# Mutational analysis of a minibinder against a YruB-family glutaredoxin-like protein

The target is a glutaredoxin-like protein of the YruB family.

Target sequence: MRMPMEHSTGAQKAHASAEEKSAKAAKVYSTTTCPWCVKVKDFLKEHGVKYTEVNISTDEKAREEMFEKSGQMGVPVTEIGDEIIVGFNREALKKALHIS

Starting binder sequence: SANISKRLKRRVEKDLDMLVELMKVGIDPENMIFMFALYVESLREMLDLLDYIFDEAMRRAGGDKEKRETAREQHRMVRRKIEELIKNQ

Backbone model:
């Protein structure tokens, strides 16, 4: 057995960016009946981005976190790394996900 | 463009950019109504504010097709919710 080195597999070398994209996760602050939240989630699914969803109607702490991060109280809010995207904003979502 | 009173224009002035931006990207219509309620004295005045913010959003979107389409859809959704509230008074 050589080193347990993740970077040494032949199939992984040409696709390092694909692994980084698939490992990148988004957090979506939403409510149950929010139509724009559906659009954000559909956009993320369409681009193969995994996400967790937090419902601010039932999670007061999450609502406070969303306000602290975004400066406003409306959903959807999408967190990708250090980027906070308010509303359904395809341009900003693409930029944060490094998609053209 | 849509008309709102001089009083209402003053009350929204410092938050106008934020309200216009939210219209262009789309947030939950119930959130928009909650925010509009901070400025208006009636549901009828809220319809006037909605149209005012929408007209400004369309002007600022310019040729950006996605932002224009979003603002139109947001306007329809928020108007429908306000009209439901008026009907249920």
């Amino acid at each position: 057995m050589r080193m347990p080195m993740e970077h040494s597999t032949g199939a992984q070398k040409a696709h390092a960016s694909a692994e980084e994209k698939s490992a990148k996760a988004a957090k979506v602050y939403s409510t149950t009946t929010c139509p724009w939240c559906v659009k954000v989630k559909d956009f993320l699914k369409e681009h193969g981005v995994k996400y967790t969803e937090v419902n601010i109607s039932t999670d007061e702490k999450a609502r406070e976190e969303m306000f602290e991060k975004s400066g406003q109280m409306g959903v959807p809010v999408t967190e990708i790394g250090d980027e906070i995207i308010v509303g359904f904003n395809r341009e900003a979502l693409k930029k944060a996900l490094h998609i053209s | 463009s849509a008309n709102i009173s001089k009083r209402l224009k003053r009350r929204v002035e410092k938050d106008l950019d934020m309200l216009v931006e939210l219209m262009k990207v789309g947030i939950d219509p119930e959130n928009m109504i909650f925010m509009f309620a901070l400025y208006v004295e009636s549901l009828r005045e809220m319809l006037d504010l909605l149209d005012y913010i929408f007209d400004e959003a369309m002007r600022r979107a310019g040729g950006d097709k996605e932002k224009r389409e979003t603002a139109r859809e947001q306007h329809r959704m928020v108007r429908r919710k306000i009209e439901e509230l008026i009907k249920n008074q």

All structures and changes in binding are computational predictions, and none is confirmed by measurement.

## 1. N31A+G63D+T70I+M77E

If the binder undergoes N31A+G63D+T70I+M77E, its complex with the target is predicted to form less readily. Binder N31, in helix 2, rests against target G74 and hydrogen-bonds to the target V75 backbone, whereas alanine hardly reaches that loop. In helix 4, E77 gives up methionine's packing against target P35 and W36, while I70 still meets W36. Loop position 63 makes no lasting contact either way.

Binder V25 also loses its backbone bond to target F88, and binder D28 releases target T31 and C34. Reduced packing at 31 and 77 plausibly contributes, but neither mutation is isolated. The starting design remains the parent sequence.

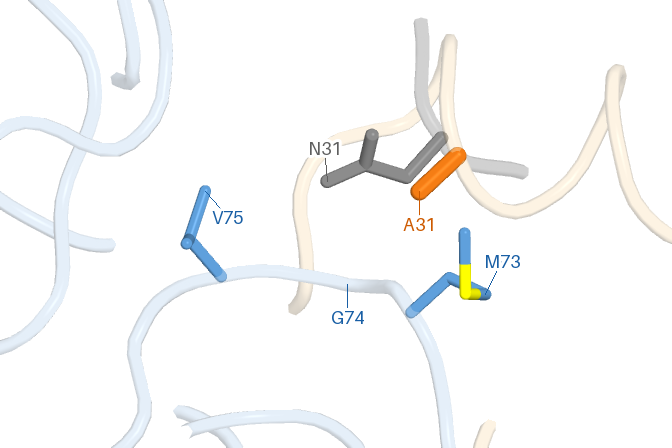
Binder N31A, with the old side chain in gray, the new one in orange and target M73, G74 and V75 in blue. Each close-up shows one of several predicted models, with close polar atoms joined by dashes; the text goes by what most predictions agree on, which may be fewer bonds.

## 2. I27V

I27V is likely a setback for predicted binding and is not kept. Valine, one carbon smaller than isoleucine, still contacts target V75 from the loop between helices 1 and 2. However, binder D28 loses its hydrogen bond to target T31, and binder P29 leaves target P35, suggesting that the loop sits differently in this mutant.

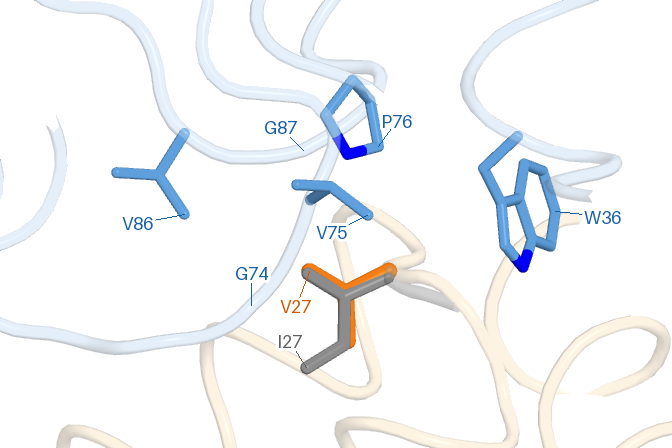
Binder I27V near target G74, V75, P76 and G87.

## 3. K67H

K67H appears beneficial to modelled binding and enters the parent sequence. At this helix 4 position, both lysine and histidine only graze target N89 and E91. A flexible, positive side chain becomes a compact, mostly neutral ring, but the contacts do not explain the gain.

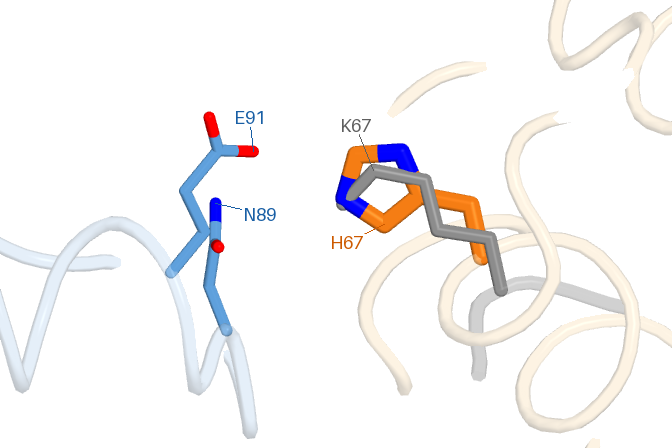
Binder K67H beside target N89 and E91.

## 4. Q74N

With Q74N in place, the binder is predicted to fall far short of the parent sequence. Binder Q74, in helix 4, both lies against target W36 and hydrogen-bonds to it. Asparagine offers the same amide on a side chain one methylene shorter and makes only marginal contact. Reach toward the tryptophan therefore seems important, and Q74 stays.

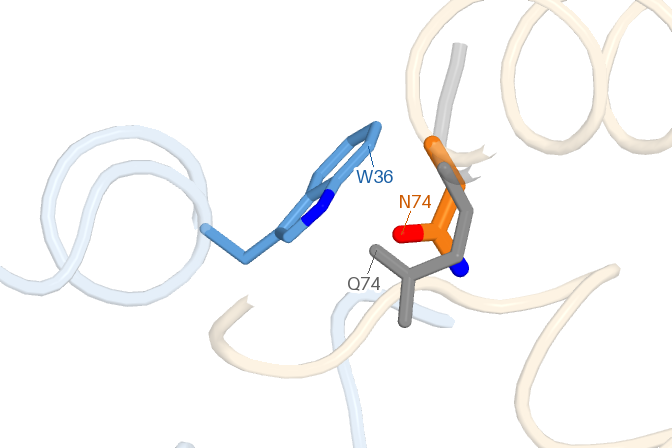
Binder Q74N beside target W36.

## 5. L22P+N31S+M35E+H67R

Under L22P+N31S+M35E+H67R, the computed affinity moves downward, and the mutant is dropped. Binder S31 loses the packing on target G74 and the bond to the target V75 backbone. Further along helix 2, E35 lacks methionine's contact with target M73. Proline at 22 removes a faint contact with target Q72 and V86 and may strain helix 1.

Binder R67 gains a salt bridge to target E91, and binder I27 adds contact with target G74 and G87, but binder D28 loses its bond to target T31. The new interactions evidently do not offset the combined cost.

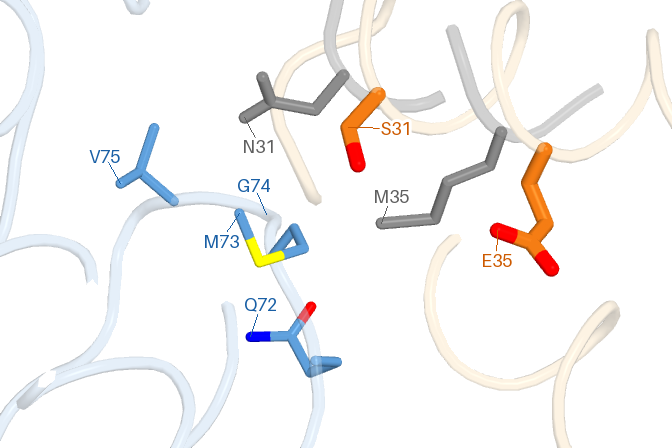
Binder N31S+M35E beside target Q72, M73, G74 and V75.

## 6. N31I+T70N

If the binder undergoes N31I+T70N, the complex is expected to form more readily, and both mutations join the parent sequence. Binder I31 gives up the hydrogen bond to target V75 but covers target M73 as well as G74. Alanine and serine lose that bond without supplying such packing, so nonpolar bulk seems to suit this site.

Binder N70 keeps the contact with target W36 and adds a hydrogen bond to the target F88 backbone. Elsewhere, binder I27 meets target G74, binder F34 meets target M73, and binder E66 bonds to the target R90 backbone, while binder G26 loses its backbone bond to target F88. The gain cannot be assigned to either mutation alone.

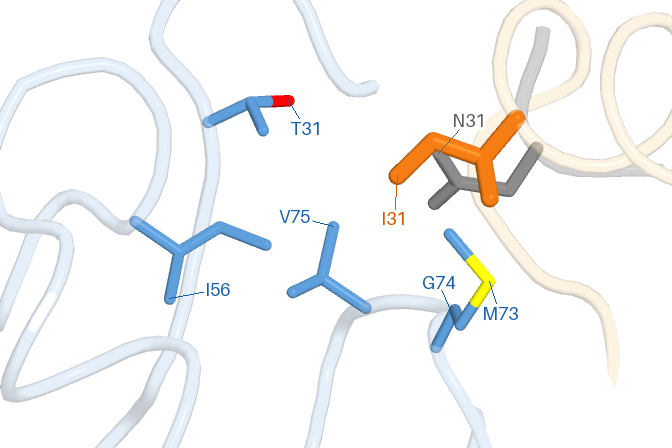
Binder N31I among target T31, I56, M73, G74 and V75.

## 7. I27V+M35E

I27V+M35E is predicted to be a major setback and is not retained. Binder V27 preserves the contacts with target G74 and V75. Target M73, however, loses its packing against both M35 and F34 of the binder. A charged glutamate may disrupt this nonpolar cluster, although the valine could also carry the cost.

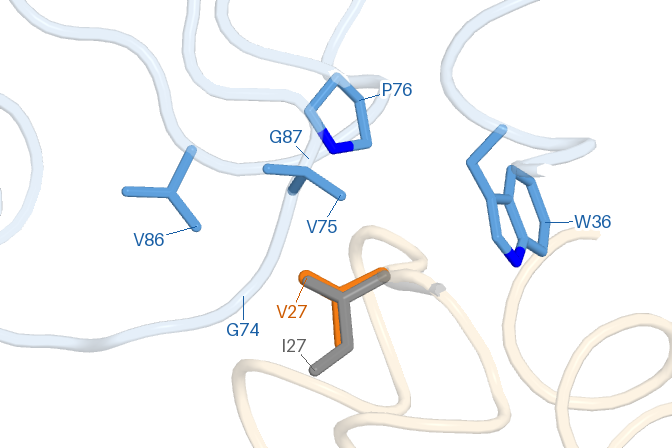
Binder I27V with target W36, G74, V75 and P76.

## 8. N3H+M35E

N3H+M35E appears strongly detrimental to predicted binding, so the parent sequence stands. Binder position 3 has no persistent target contact before or after. E35 only brushes target M73, and binder F34 again separates from it. M35E is thus the likelier cause in this background, where nothing replaces the lost packing, though an indirect effect of N3H remains possible.

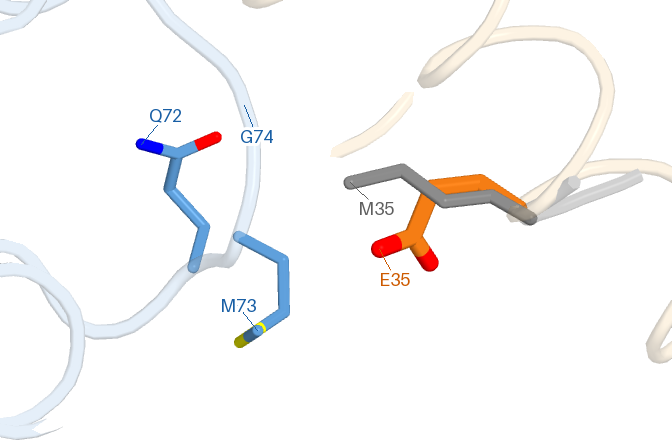
Binder M35E beside target Q72, M73 and G74.

## 9. V25T+I27V+F34M+M35E

With V25T+I27V+F34M+M35E in place, the modelled binder greatly underperforms the parent sequence and is set aside. Binder T25, in helix 1, retains valine's packing on target G87 and N89 and its backbone bond to target F88. Binder V27 also keeps its partners. The visible loss is at target M73, which no longer packs against binder positions 31, 34 or 35. Uncovering this methionine may account for part of the decline.

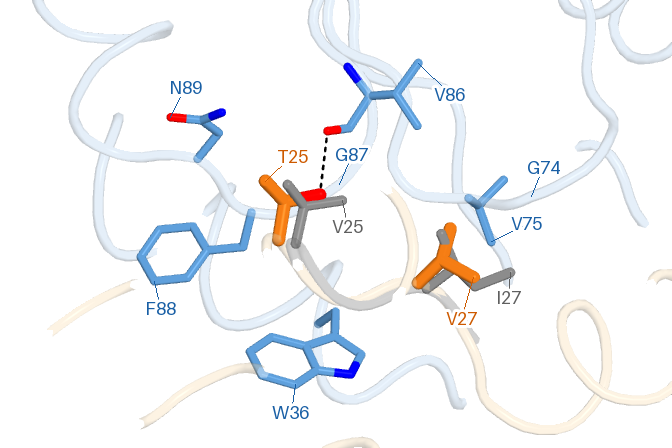
Binder V25T+I27V near target G74, V75, G87, F88 and N89.

## 10. N70M

Under N70M, the predicted affinity drops sharply, and N70 stays. Methionine lies against target W36 and F88 but cannot reproduce asparagine's hydrogen bond to the F88 backbone. Binder V25 and E66 lose their bonds to the backbones of target F88 and R90, respectively. Binder I27 trades target V75 for G87, and binder G26 regains its bond to target F88. The amide at 70 seems to position the interface in a way that nonpolar contact does not.

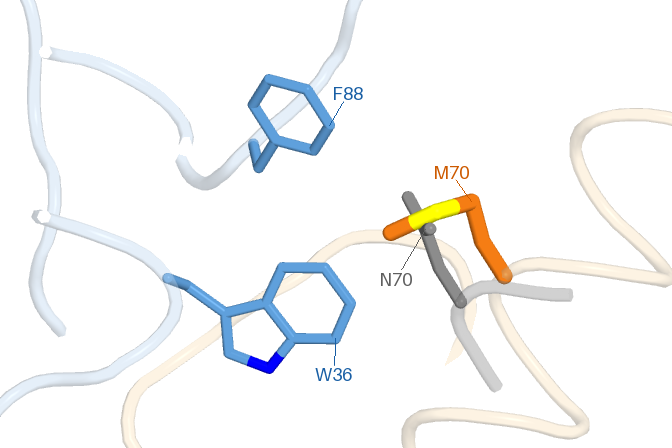
Binder N70M beside target W36 and F88.

## 11. L22S+V25L+P29M+N70K

If the binder undergoes L22S+V25L+P29M+N70K, the complex is predicted to form far less readily. In the parent sequence, L22 contacts target Q72, V25 contacts target G87 and N89, P29 contacts target P35, and both V25 and N70 bond to the target F88 backbone. The mutant cannot be placed reliably on the target, so its contacts are unknown and no single cause can be named. It is discarded.

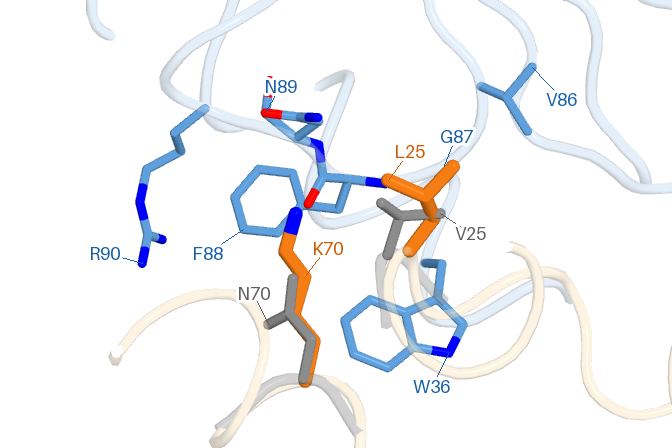
Binder V25L+N70K, laid onto the parent's pose, near target W36, G87, F88 and N89.

## 12. L16R+I27V

L16R+I27V is likely a large setback for computed binding and is not carried forward. Binder position 16, in helix 1, has no stable target contact as either residue, and V27 still meets target G74 and V75. The contacts leave the result unexplained. Arginine might disturb the binder's own fold, or valine might fit less snugly.

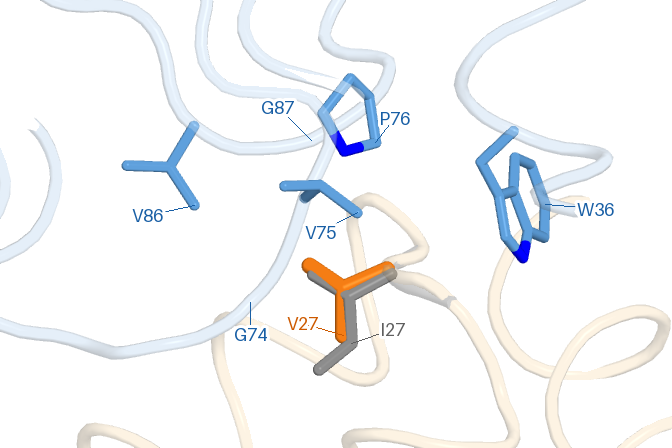
Binder I27V near target G74, V75, V86 and G87.

## 13. L22E+G26S+I27L+E73Q

L22E+G26S+I27L+E73Q appears severely detrimental to modelled binding, and the parent sequence is unchanged. No dependable bound arrangement emerges, so explanations rest on the old contacts. Binder G26 lies close to target W36, V75, P76, G87 and F88, where an added side chain might crowd. Binder E73 forms a salt bridge with target K39 that neutral glutamine cannot make. The other mutations alter side chains that rest on target Q72, G74 and V75.

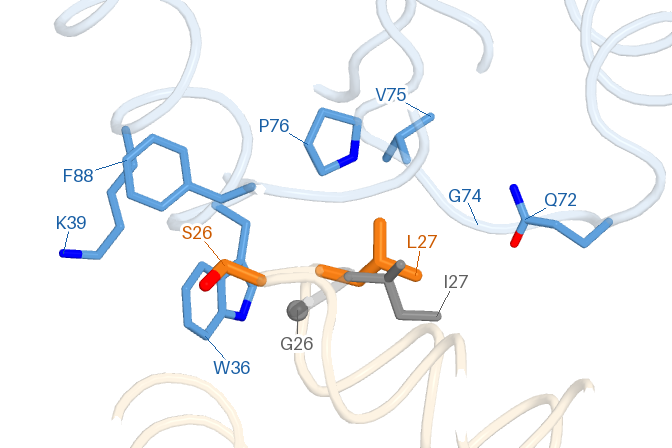
Binder G26S+I27L, laid onto the parent's pose, near target W36, G74, V75, P76 and F88.

## 14. E66D+N70I

With E66D+N70I in place, the binder is expected to underperform the parent sequence, and neither mutation is kept. The shorter D66, in helix 4, retains packing and a salt bridge with target R90 but loses the bond to its backbone. Binder I70, like methionine, touches target W36 and F88 without a hydrogen bond. Binder E73 also loses its salt bridge to target K39, although binder G26 recovers its bond to target F88. The lost polar contacts are a plausible cause.

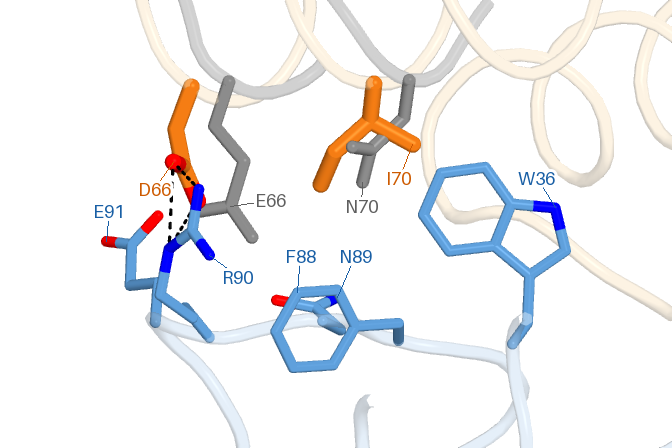
Binder E66D+N70I with target W36, F88, N89, R90 and E91.

## 15. I27V+D28E+E69R+N70Y

Under I27V+D28E+E69R+N70Y, the computed affinity falls steeply, and the mutant is rejected. Its position on the target is too uncertain to assign contacts. In the parent sequence, D28 hydrogen-bonds to target T31, rests on target C34 and pairs backbones with target V75, while E69 has no steady partner. A longer acid beside the shortened residue 27, or a bulky ring replacing the N70 amide, could spoil the fit.

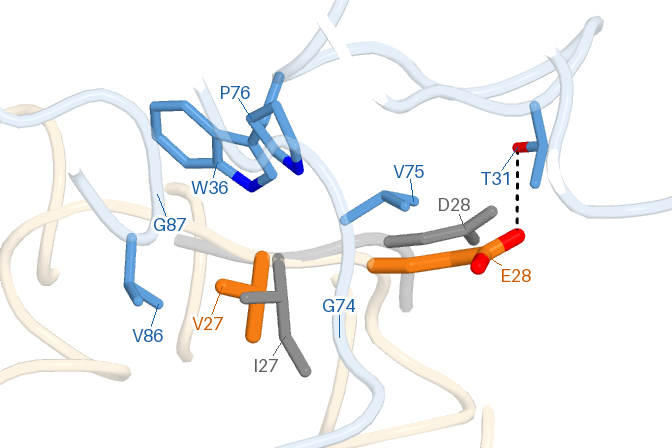
Binder I27V+D28E near target T31, G74, V75 and P76.

## 16. I27V

If the current parent sequence undergoes I27V alone, the complex is predicted to form much less readily, so the mutation is not adopted here. Valine maintains contact with target G74 and V75, and binder G26 gains a backbone bond to target F88, so the contacts do not explain the decline. The penalty exceeds that in mutant 2 and could by itself account for mutants 7, 9 and 12.

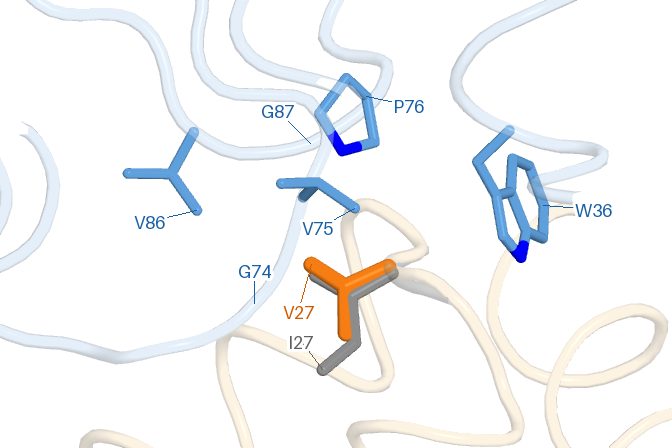
Binder I27V among target W36, G74, V75, P76, V86 and G87.

## 17. V25D+E66I

V25D+E66I is likely a severe setback for predicted binding and is dropped. No trustworthy model of the complex results. Aspartate introduces a charge where binder V25 fits against target G87 and N89, and burying a charge is generally costly. Isoleucine at 66 can form neither glutamate's salt bridge with target R90 nor its side-chain hydrogen bond. Either change could be responsible.

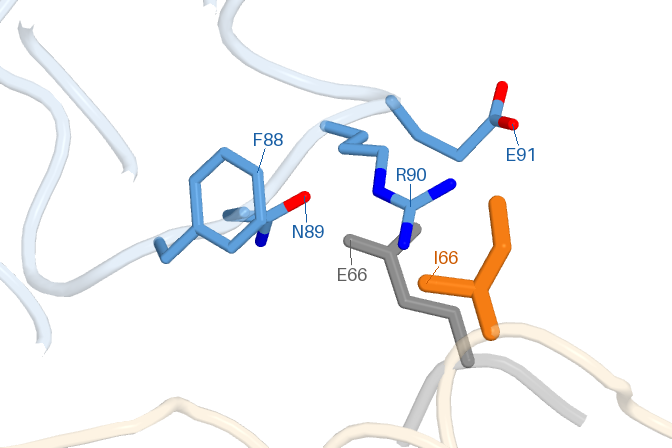
Binder E66I beside target F88, N89, R90 and E91.

## 18. V25M+P29Y

V25M+P29Y appears highly detrimental to computed binding and is not kept. Binder M25 holds the backbone bond to target F88 but packs against target V86 instead of G87 and N89. Y29, in helix 2, still meets target P35. Binder G26, D28 and E66 gain contacts with target F88, V75 and N89, respectively, yet D28 loses its bond to target T31 and binder I31 leaves target M73 and G74. The larger side chains may displace this part of the binder.

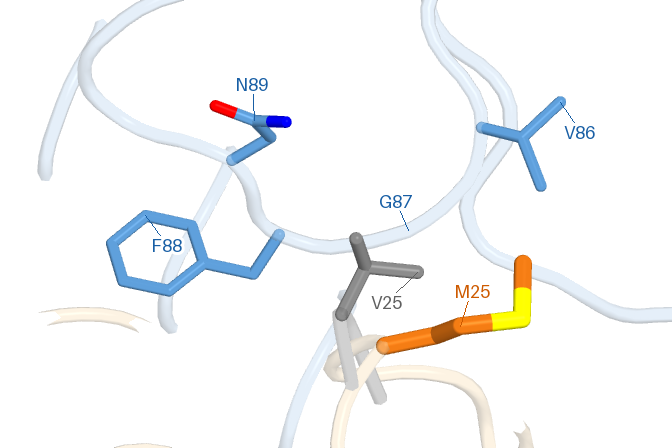
Binder V25M beside target V86, G87, F88 and N89.

## 19. L22Q+I27V+F34E+M35E

With L22Q+I27V+F34E+M35E in place, the binder is predicted to outbind the parent sequence, and all four mutations are retained. Binder Q22 replaces leucine's packing on target Q72 with a hydrogen bond, a natural pairing for two amides. V27 still meets target G74 and V75. Both glutamates give up packing on target M73, with E35 only skimming M73 and G74.

The gain comes despite I27V and M35E, which otherwise occur only in poorer mutants. The new hydrogen bond may compensate, and glutamates may suit positions 34 and 35 if both are exposed to water. Neither idea is tested separately, and the contacts do not fully explain the reversal.

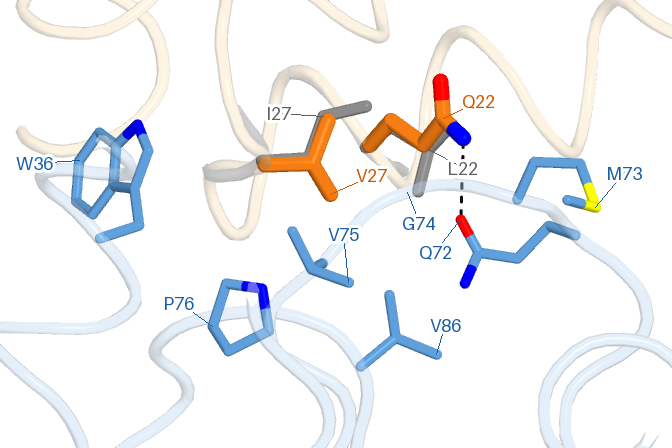
Binder L22Q+I27V near target Q72, M73, G74 and V75.

## Final design and target preferences

Mutant 19 is the best design overall. It carries L22Q+I27V+N31I+F34E+M35E+K67H+T70N, has a confidently modelled interface and is predicted to bind far better than the starting design.

Final binder sequence: SANISKRLKRRVEKDLDMLVEQMKVGVDPEIMIEEFALYVESLREMLDLLDYIFDEAMRRAGGDKEHRENAREQHRMVRRKIEELIKNQ

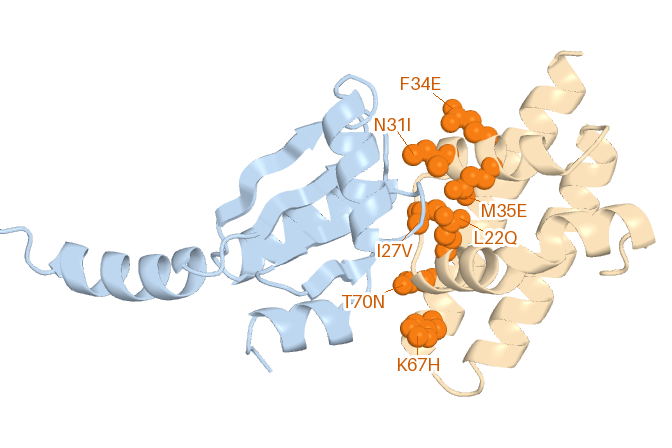
The final complex, with the target in pale blue, the binder in pale orange and side chains that differ from the start as orange spheres.

Along the target loop from Q72 to V75, the predictions favor nonpolar packing with a hydrogen-bonding partner at one end. Binder I31 covers target M73 and G74, binder V27 contacts target G74 and V75, and binder M18 and Q22 meet target Q72. Isoleucine is preferred at 27 in both direct comparisons, and V27 and E35 succeed only together with Q22 and E34. Nearby, binder D28 engages target T31, C34 and V75, and binder P29 rests on target P35.

From target V86 to R90, the predictions favor a compact nonpolar residue at binder position 25 and polar side chains that reach the target backbone. Binder N70 bonds to target F88, and binder E66 supplies both a hydrogen bond and a salt bridge to target R90. Histidine is preferred to lysine at binder position 67, for unclear reasons. Target W36 is surrounded by binder N70, E73, Q74 and M77, with E73 also pairing with target K39.

The clearest changes to avoid are shortening binder Q74 and replacing N70 with a nonpolar residue such as methionine. On the weaker evidence of combined mutations, the predictions also disfavor small residues at 31, bulk or charge at 25, an acid at 77, and replacement of G26, D28, P29 or E66.